User: The target is the flagellar secretion chaperone FliS from Oscillospiraceae.

Target sequence: MPFNPYQAYQKNSVMTMTPGEMLSKLYDKIIKELTISKINLQKKDFRLYADIDRSLKKAQVILNYLKSTLNFKYDIANNLNMLYDYFIEQILKANMQKDPNLLEEIIPMISSLQETYQKADKLSRNGETSTQA

Starting minibinder: QSLQVKLGLIFLAEIESPDDKAEFKALLEEFTALLDEYETVAAQAAAAKGSADYAALKKEAARLKLQVAKVGLKEVKLLIRVGEKAEIKRNQ

The predicted pose of the binder on its target:
């Protein structure tokens, strides 16, 4: 089909987020799942372990997706891949050892990365206006 | 294609700002030194399996690995900022 008016409609109603907003939303989800898991681990309640496992696995799925989108033609992809692998490793250890401190260490790192992407996306939008040049 | 790739589309040779080059060089030197230290302690931990030193060496290796990741995060943040500057410039 050479033209699909449904795509134009989706772009304007549901798919209007910029790539930066979509990425930020993925980071929001990771941070949410890690924070919930950290809080539940701090309760030291084995009855929560199934819920913790599900939440941590959701975060891992998103991190693996982010890894899969990397373009290794560019040097930053190697740096991001190593960083995402570190987060995944710490999540696995936190779940295995039932240790919330490992999550407490990586949550602010992920938040800092999200903030950096958000600032870069905002600067890109501002750089497109002639009045700001 | 993800925003991660789009914002990081810069080769290290394309860093134009002297301040950004100096910052990246300092971070790379810190990263390299920490990674060397981590690899040394991790090898010592592996060799100490079953000894009284094992737990302490594993704890130190984990501390160093966290520090390596923190410097790696600073590198990624710098490359994102520099890549955004380069992308804006290319579109003008």
């Amino acid at each position: 089909m050479p033209f699909n008016p449904y795509q134009a409609y989706q772009k304007n109603s549901v798919m209007t987020m910029t790539p930066g907003e979509m990425l930020s939303k993925l980071y929001d989800k990771i941070i949410k799942e890690l924070t919930i898991s950290k809080i539940n681990l701090q309760k030291k309640d084995f009855r929560l372990y199934a819920d913790i496992d599900r939440s941590l696995k959701k975060a891992q799925v998103i991190l693996n997706y982010l890894k899969s989108t990397l373009n290794f033609k560019y040097d930053i992809a190697n740096n991001l891949n190593m960083l995402y692998d570190y987060f995944i490793e710490q999540i696995l250890k936190a779940n295995m050892q039932k240790d919330p401190n490992l999550l407490e260490e990586i949550i602010p790192m992920i938040s800092s990365l999200q903030e950096t992407y958000q600032k870069a996306d905002k600067l890109s939008r501002n750089g497109e206006t002639s009045t700001q040049a | 294609q993800s925003l991660q790739v789009k914002l990081g589309l810069i080769f290290l040779a394309e860093i134009e700002s002297p301040d950004d080059k100096a910052e990246f060089k300092a971070l790379l030197e810190e990263f390299t030194a920490l990674l060397d230290e981590y690899e040394t302690v991790a090898a010592q931990a592996a060799a100490a399996k079953g000894s009284a030193d094992y737990a302490a060496l594993k704890k130190e290796a984990a501390r160093l690995k966290l520090q390596v990741a923190k410097v790696g995060l600073k590198e990624v943040k710098l490359l994102i900022r520099v890549g955004e500057k380069a992308e804006i410039k290319r579109n003008q």

Model: All structures and binding outcomes here are computed predictions, and none has been measured.

User: The first round is L3→E, in binder helix 1. Would the variant lose its grip?

Model: No, its predicted grip stays about the same. L3 rests against target P19, while glutamate finds no steady partner, so that contact seems to matter little. The starting design remains the current lead.

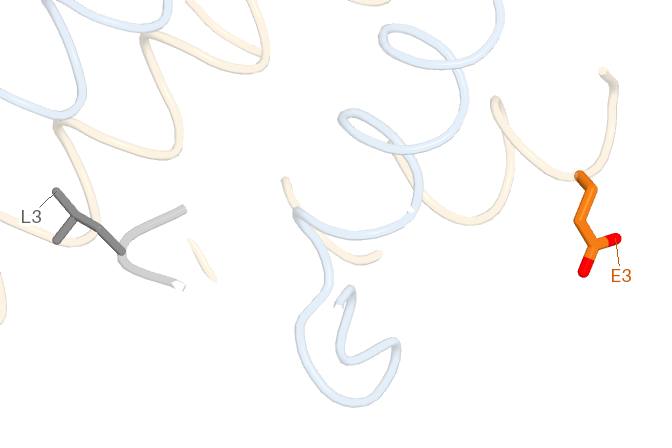
L3→E, with the old binder overlaid on the new pose, the old side chain gray and the new orange; target residues, blue in close-ups, are too distant to appear. Each close-up shows one of several predicted models, with close polar atoms joined by dashes; the discussion ignores those that don't recur across predictions.

User: Is G8→F, in the same helix, tolerated without loss of affinity?

Model: No, predicted affinity falls. G8 only grazes target I76, and with phenylalanine the binder cannot be placed reliably. There may be too little room for a ring.

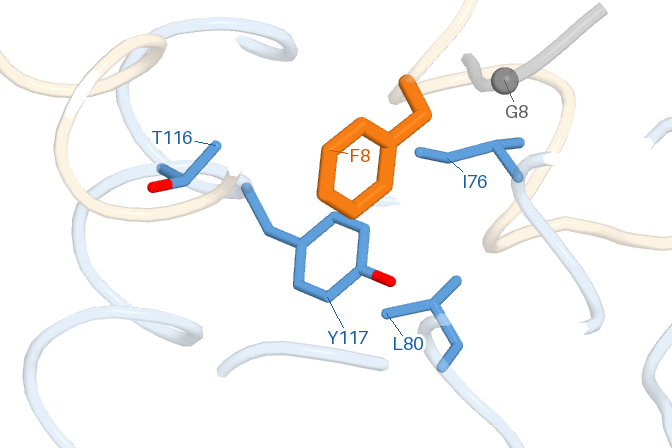
G8→F beside target I76, L80, T116 and Y117.

User: Briefly, what do S2→A in helix 1 and I80→R in helix 3 do to binding?

Model: They greatly impair predicted binding. S2 originally touches target T69, and I80 sits against target I76, T116 and Y117; the variant has no dependable pose. A charge in that largely nonpolar patch is a plausible cause, but the pair does not separate the effects.

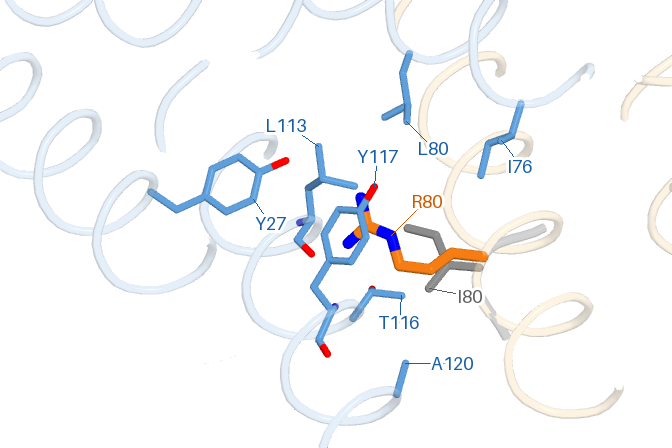
I80→R, overlaid on the earlier pose, among target I76, L80, L113, T116 and Y117.

User: Where does V5→R, in helix 1, stand relative to the current lead?

Model: About level in predicted binding, so it is not kept. V5 leans on target Y74, whereas arginine makes no lasting contact. Elsewhere, binder E84 gains target L123 and binder I88 loses target S124.

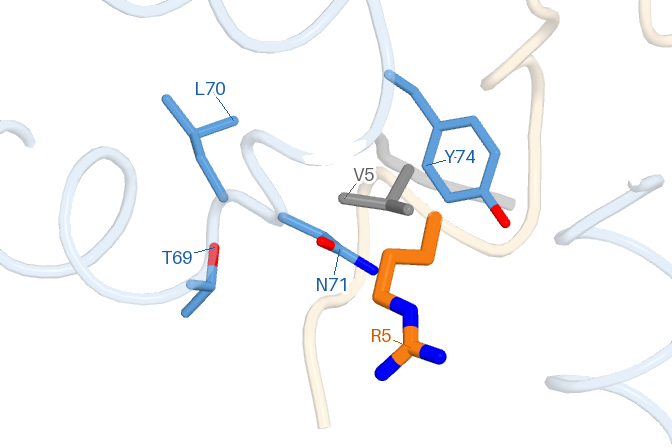
V5→R near target T69, L70, N71 and Y74.

User: Characterise the outcome of L66→V with K77→Y, both in helix 3.

Model: Severely impaired binding is predicted. L66 lies against target Y86 and E105, while K77 hydrogen-bonds to target S112 and touches T116. The variant has no trustworthy placement. Valine's shorter reach, tyrosine's bulk or both could be responsible.

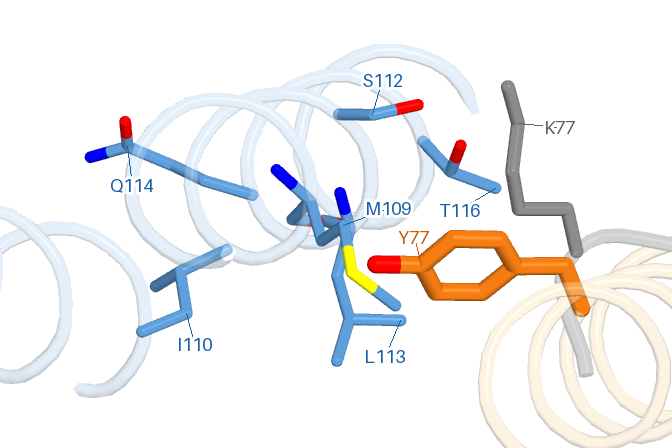
K77→Y, overlaid on the earlier pose, with target M109, S112, L113 and T116.

User: Would L3→H with F11→Q, both in helix 1, loosen the grip?

Model: No, the modelled grip tightens, and this becomes the current lead. H3 keeps leucine's contact with target P19, adds G20 and L23, and hydrogen-bonds to the G20 backbone and D121. F11 rested on target Y74, while the polar Q11 only brushes K73 and Y74. This round alone cannot assign the credit.

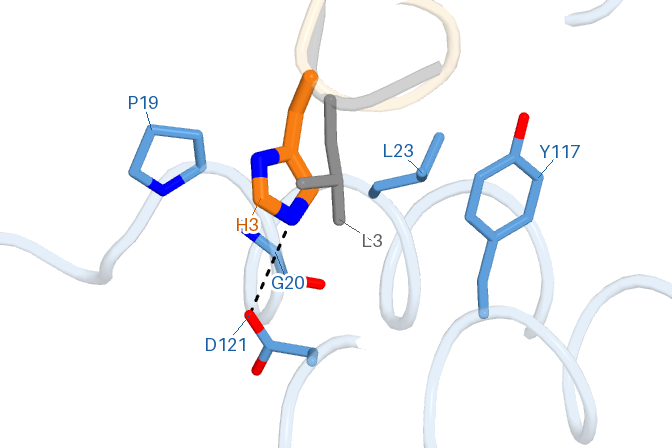
L3→H with target P19, G20, L23, Y117 and D121.

User: Is H3→E tolerated in that design?

Model: Yes, with expected affinity about unchanged, and the lead keeps H3. Glutamate loses all of histidine's contacts, and binder S2 lets go of target T69, so these appear dispensable. With glutamate at position 3 neutral in both backgrounds, F11→Q is the likelier source of the previous gain, though its contacts do not explain why.

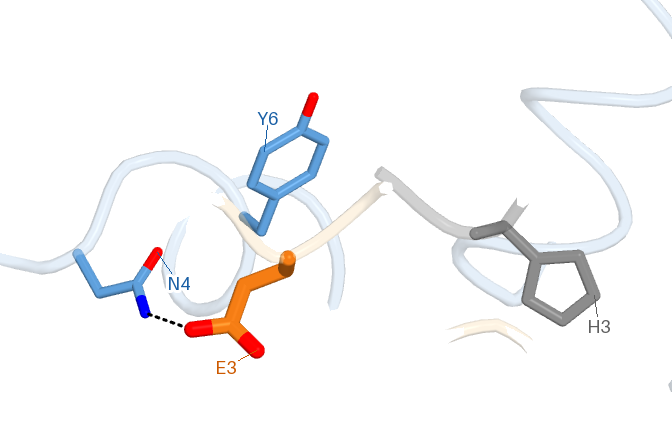
H3→E, with the old binder overlaid on the new pose, near target N4 and Y6.

User: Briefly, I80→Q and binding?

Model: It sharply impairs predicted binding. Isoleucine nestles against target T116 and Y117, and with glutamine no convincing pose emerges. As the only substitution, it suggests that a polar amide cannot replace this hydrophobic packing.

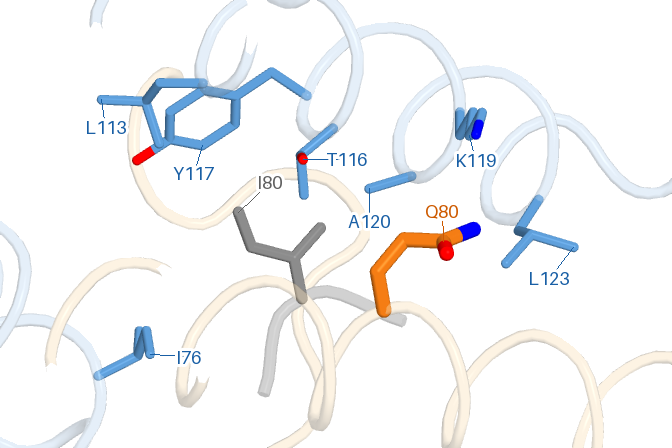
I80→Q among target I76, L113, T116, Y117 and A120.

User: Where does H3→I with L66→Y stand against the current lead?

Model: Roughly level in modelled binding, and neither is carried forward. I3 trades histidine's hydrogen bonds for nonpolar contact with target P19, M22 and L23. Where L66 pressed on target Y86, tyrosine only skims Y86, E105 and M109, so the larger ring seems to add little.

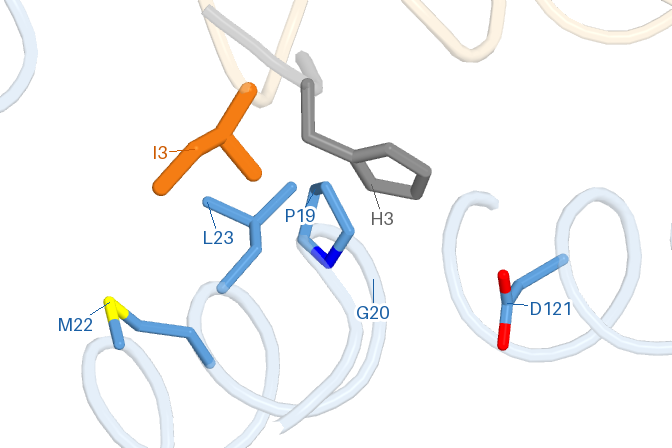
H3→I with target P19, G20, M22, L23 and D121.

User: Characterise the outcome of I80→S.

Model: Predicted binding is greatly impaired. The packing against target T116 and Y117 gives way to an uncertain pose. Small serine fares as poorly as glutamine, pointing to a need for nonpolar bulk here.

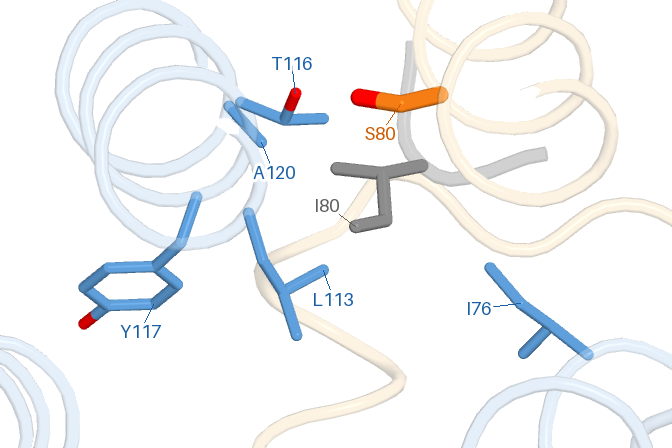
I80→S among target I76, L113, T116, Y117 and A120.

User: Would H3→I alone lose grip?

Model: No, the computed grip is much the same, and the lead stands. Isoleucine touches target P19, L23 and T69 without histidine's hydrogen bonds. Position 3 appears indifferent to quite different chemistries.

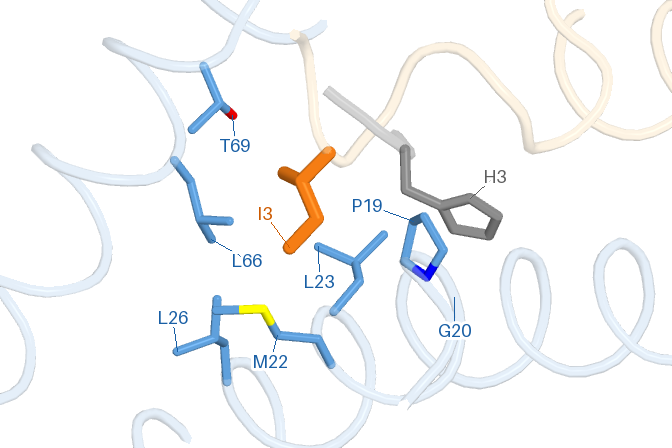
H3→I near target P19, M22, L23 and T69.

User: Are L73→W and I88→T, both in helix 3, tolerated together?

Model: No, a large loss of affinity is predicted. L73 fits among the target's hydrophobic L83, M109 and L113, whereas I88 hardly reaches target L123. The variant cannot be positioned with confidence. Crowding by tryptophan is the likelier cause, although neither substitution is isolated.

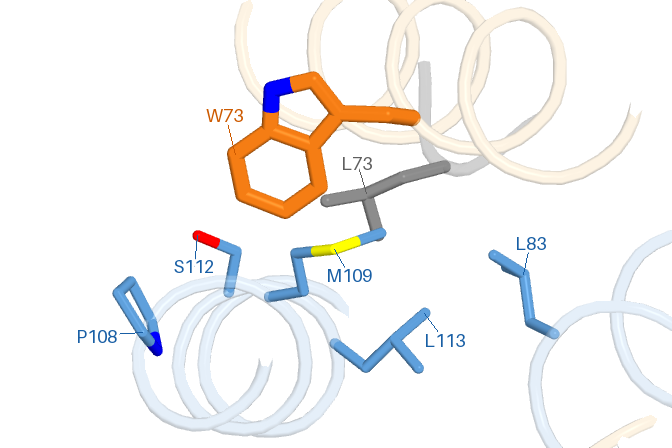
L73→W with target L83, P108, M109, S112 and L113.

User: Briefly, how does E75→D, in helix 3, affect binding?

Model: No clear effect is predicted, so E75 stays. Both acids hydrogen-bond to target N79, suggesting that the shorter side chain still does the job. Binder Q4 and V5 shed some packing at no apparent cost.

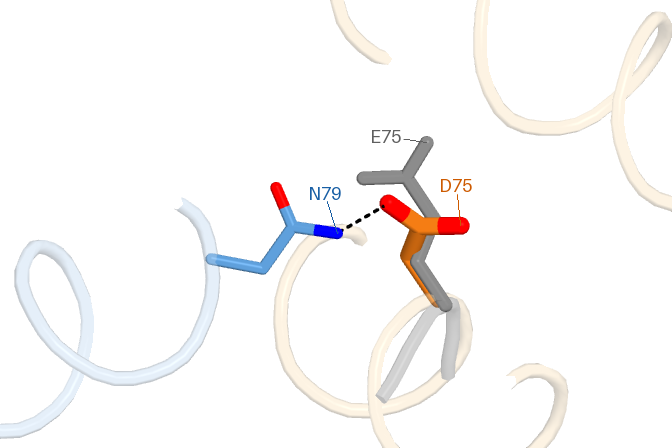
E75→D beside target N79.

User: Where does A69→G, also in helix 3, stand?

Model: Behind the current lead in predicted binding. A69 sits against target Y86, while glycine only grazes L83, Y86 and M109. Binder L66 also exchanges target Y86 for E105. Losing the methyl group probably thins the packing, and glycine may destabilise the helix.

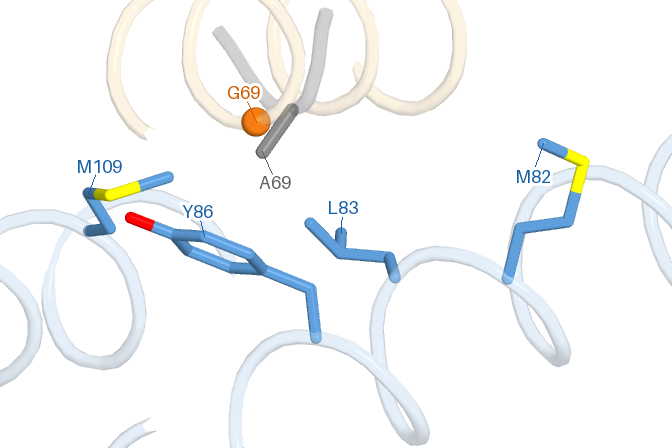
A69→G with target M82, L83, Y86 and M109.

User: Characterise the outcome of A69→M.

Model: Improved binding is predicted, making this the current lead. Methionine keeps target Y86 and reaches M82 and L83, while binder L66 gains target E105 and binder V76 gains target I76. The progression from glycine through alanine to methionine suggests a hydrophobic space that rewards filling.

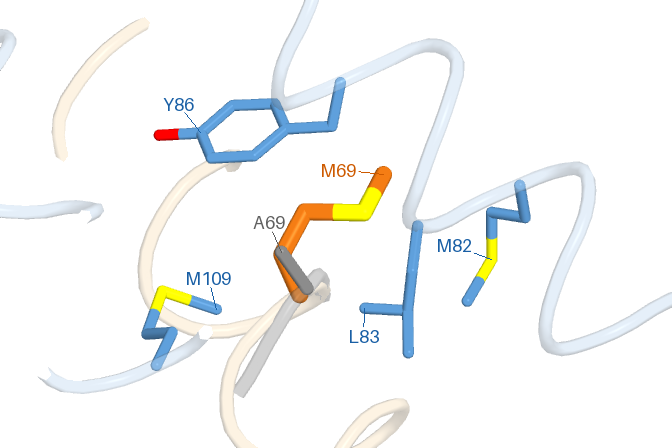
A69→M with target M82, L83, Y86 and M109.

User: Would R81→I, in helix 3, loosen the grip?

Model: No, the predicted grip tightens greatly, and this becomes the current lead. Arginine had no stable partner, whereas isoleucine lies against target T116, K119, A120 and L123. A compact nonpolar side chain plausibly suits this helical surface, and it removes a positive charge near target K119.

The pose also shifts, so the gain may not be purely local. Binder L7 meets target D75, and binder Q11 hydrogen-bonds to target N79. Meanwhile, binder V76 loses target I76, and binder E14 approaches the like-charged target D75.

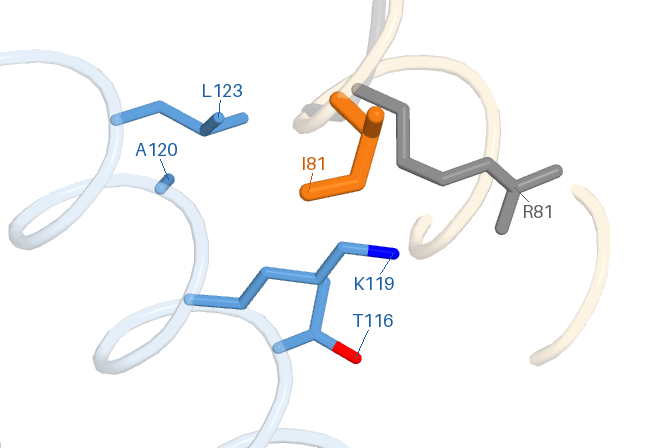
R81→I with target T116, K119, A120 and L123.

User: Which design is best overall?

Model: The one carrying L3→H, F11→Q, A69→M and R81→I. Its predicted binding is far better than the start's, and its interface is modelled with confidence.

Final sequence: QSHQVKLGLIQLAEIESPDDKAEFKALLEEFTALLDEYETVAAQAAAAKGSADYAALKKEAARLKLQVMKVGLKEVKLLIIVGEKAEIKRNQ

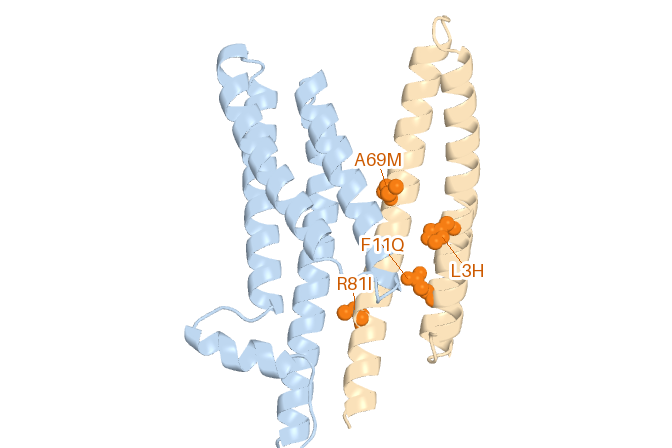
The final complex, with the target pale blue, the binder pale orange and side chains that differ from the start as orange spheres.

User: What does this target want from a binder?

Model: The predictions favor a hydrophobic face on binder helix 3, laid against the target's helices. The best evidence is for methionine at 69, against target M82 and Y86; isoleucine at 80, against target T116 and Y117; and isoleucine at 81, against target T116, K119, A120 and L123.

They also favor keeping binder L73 among target L83, M109 and L113, and binder K77 hydrogen-bonded to target S112, though both are changed only in paired substitutions. Binder K65 forms a salt bridge with target E89, and binder E84 hydrogen-bonds to target S124, but neither is varied.

In helix 1, glutamine seems preferable to phenylalanine at 11, position 3 is permissive, and position 5 accepts arginine. The predictions argue against polar residues at 80, glycine at 69, phenylalanine at 8 and, less certainly, large aromatic rings at 73 or 77.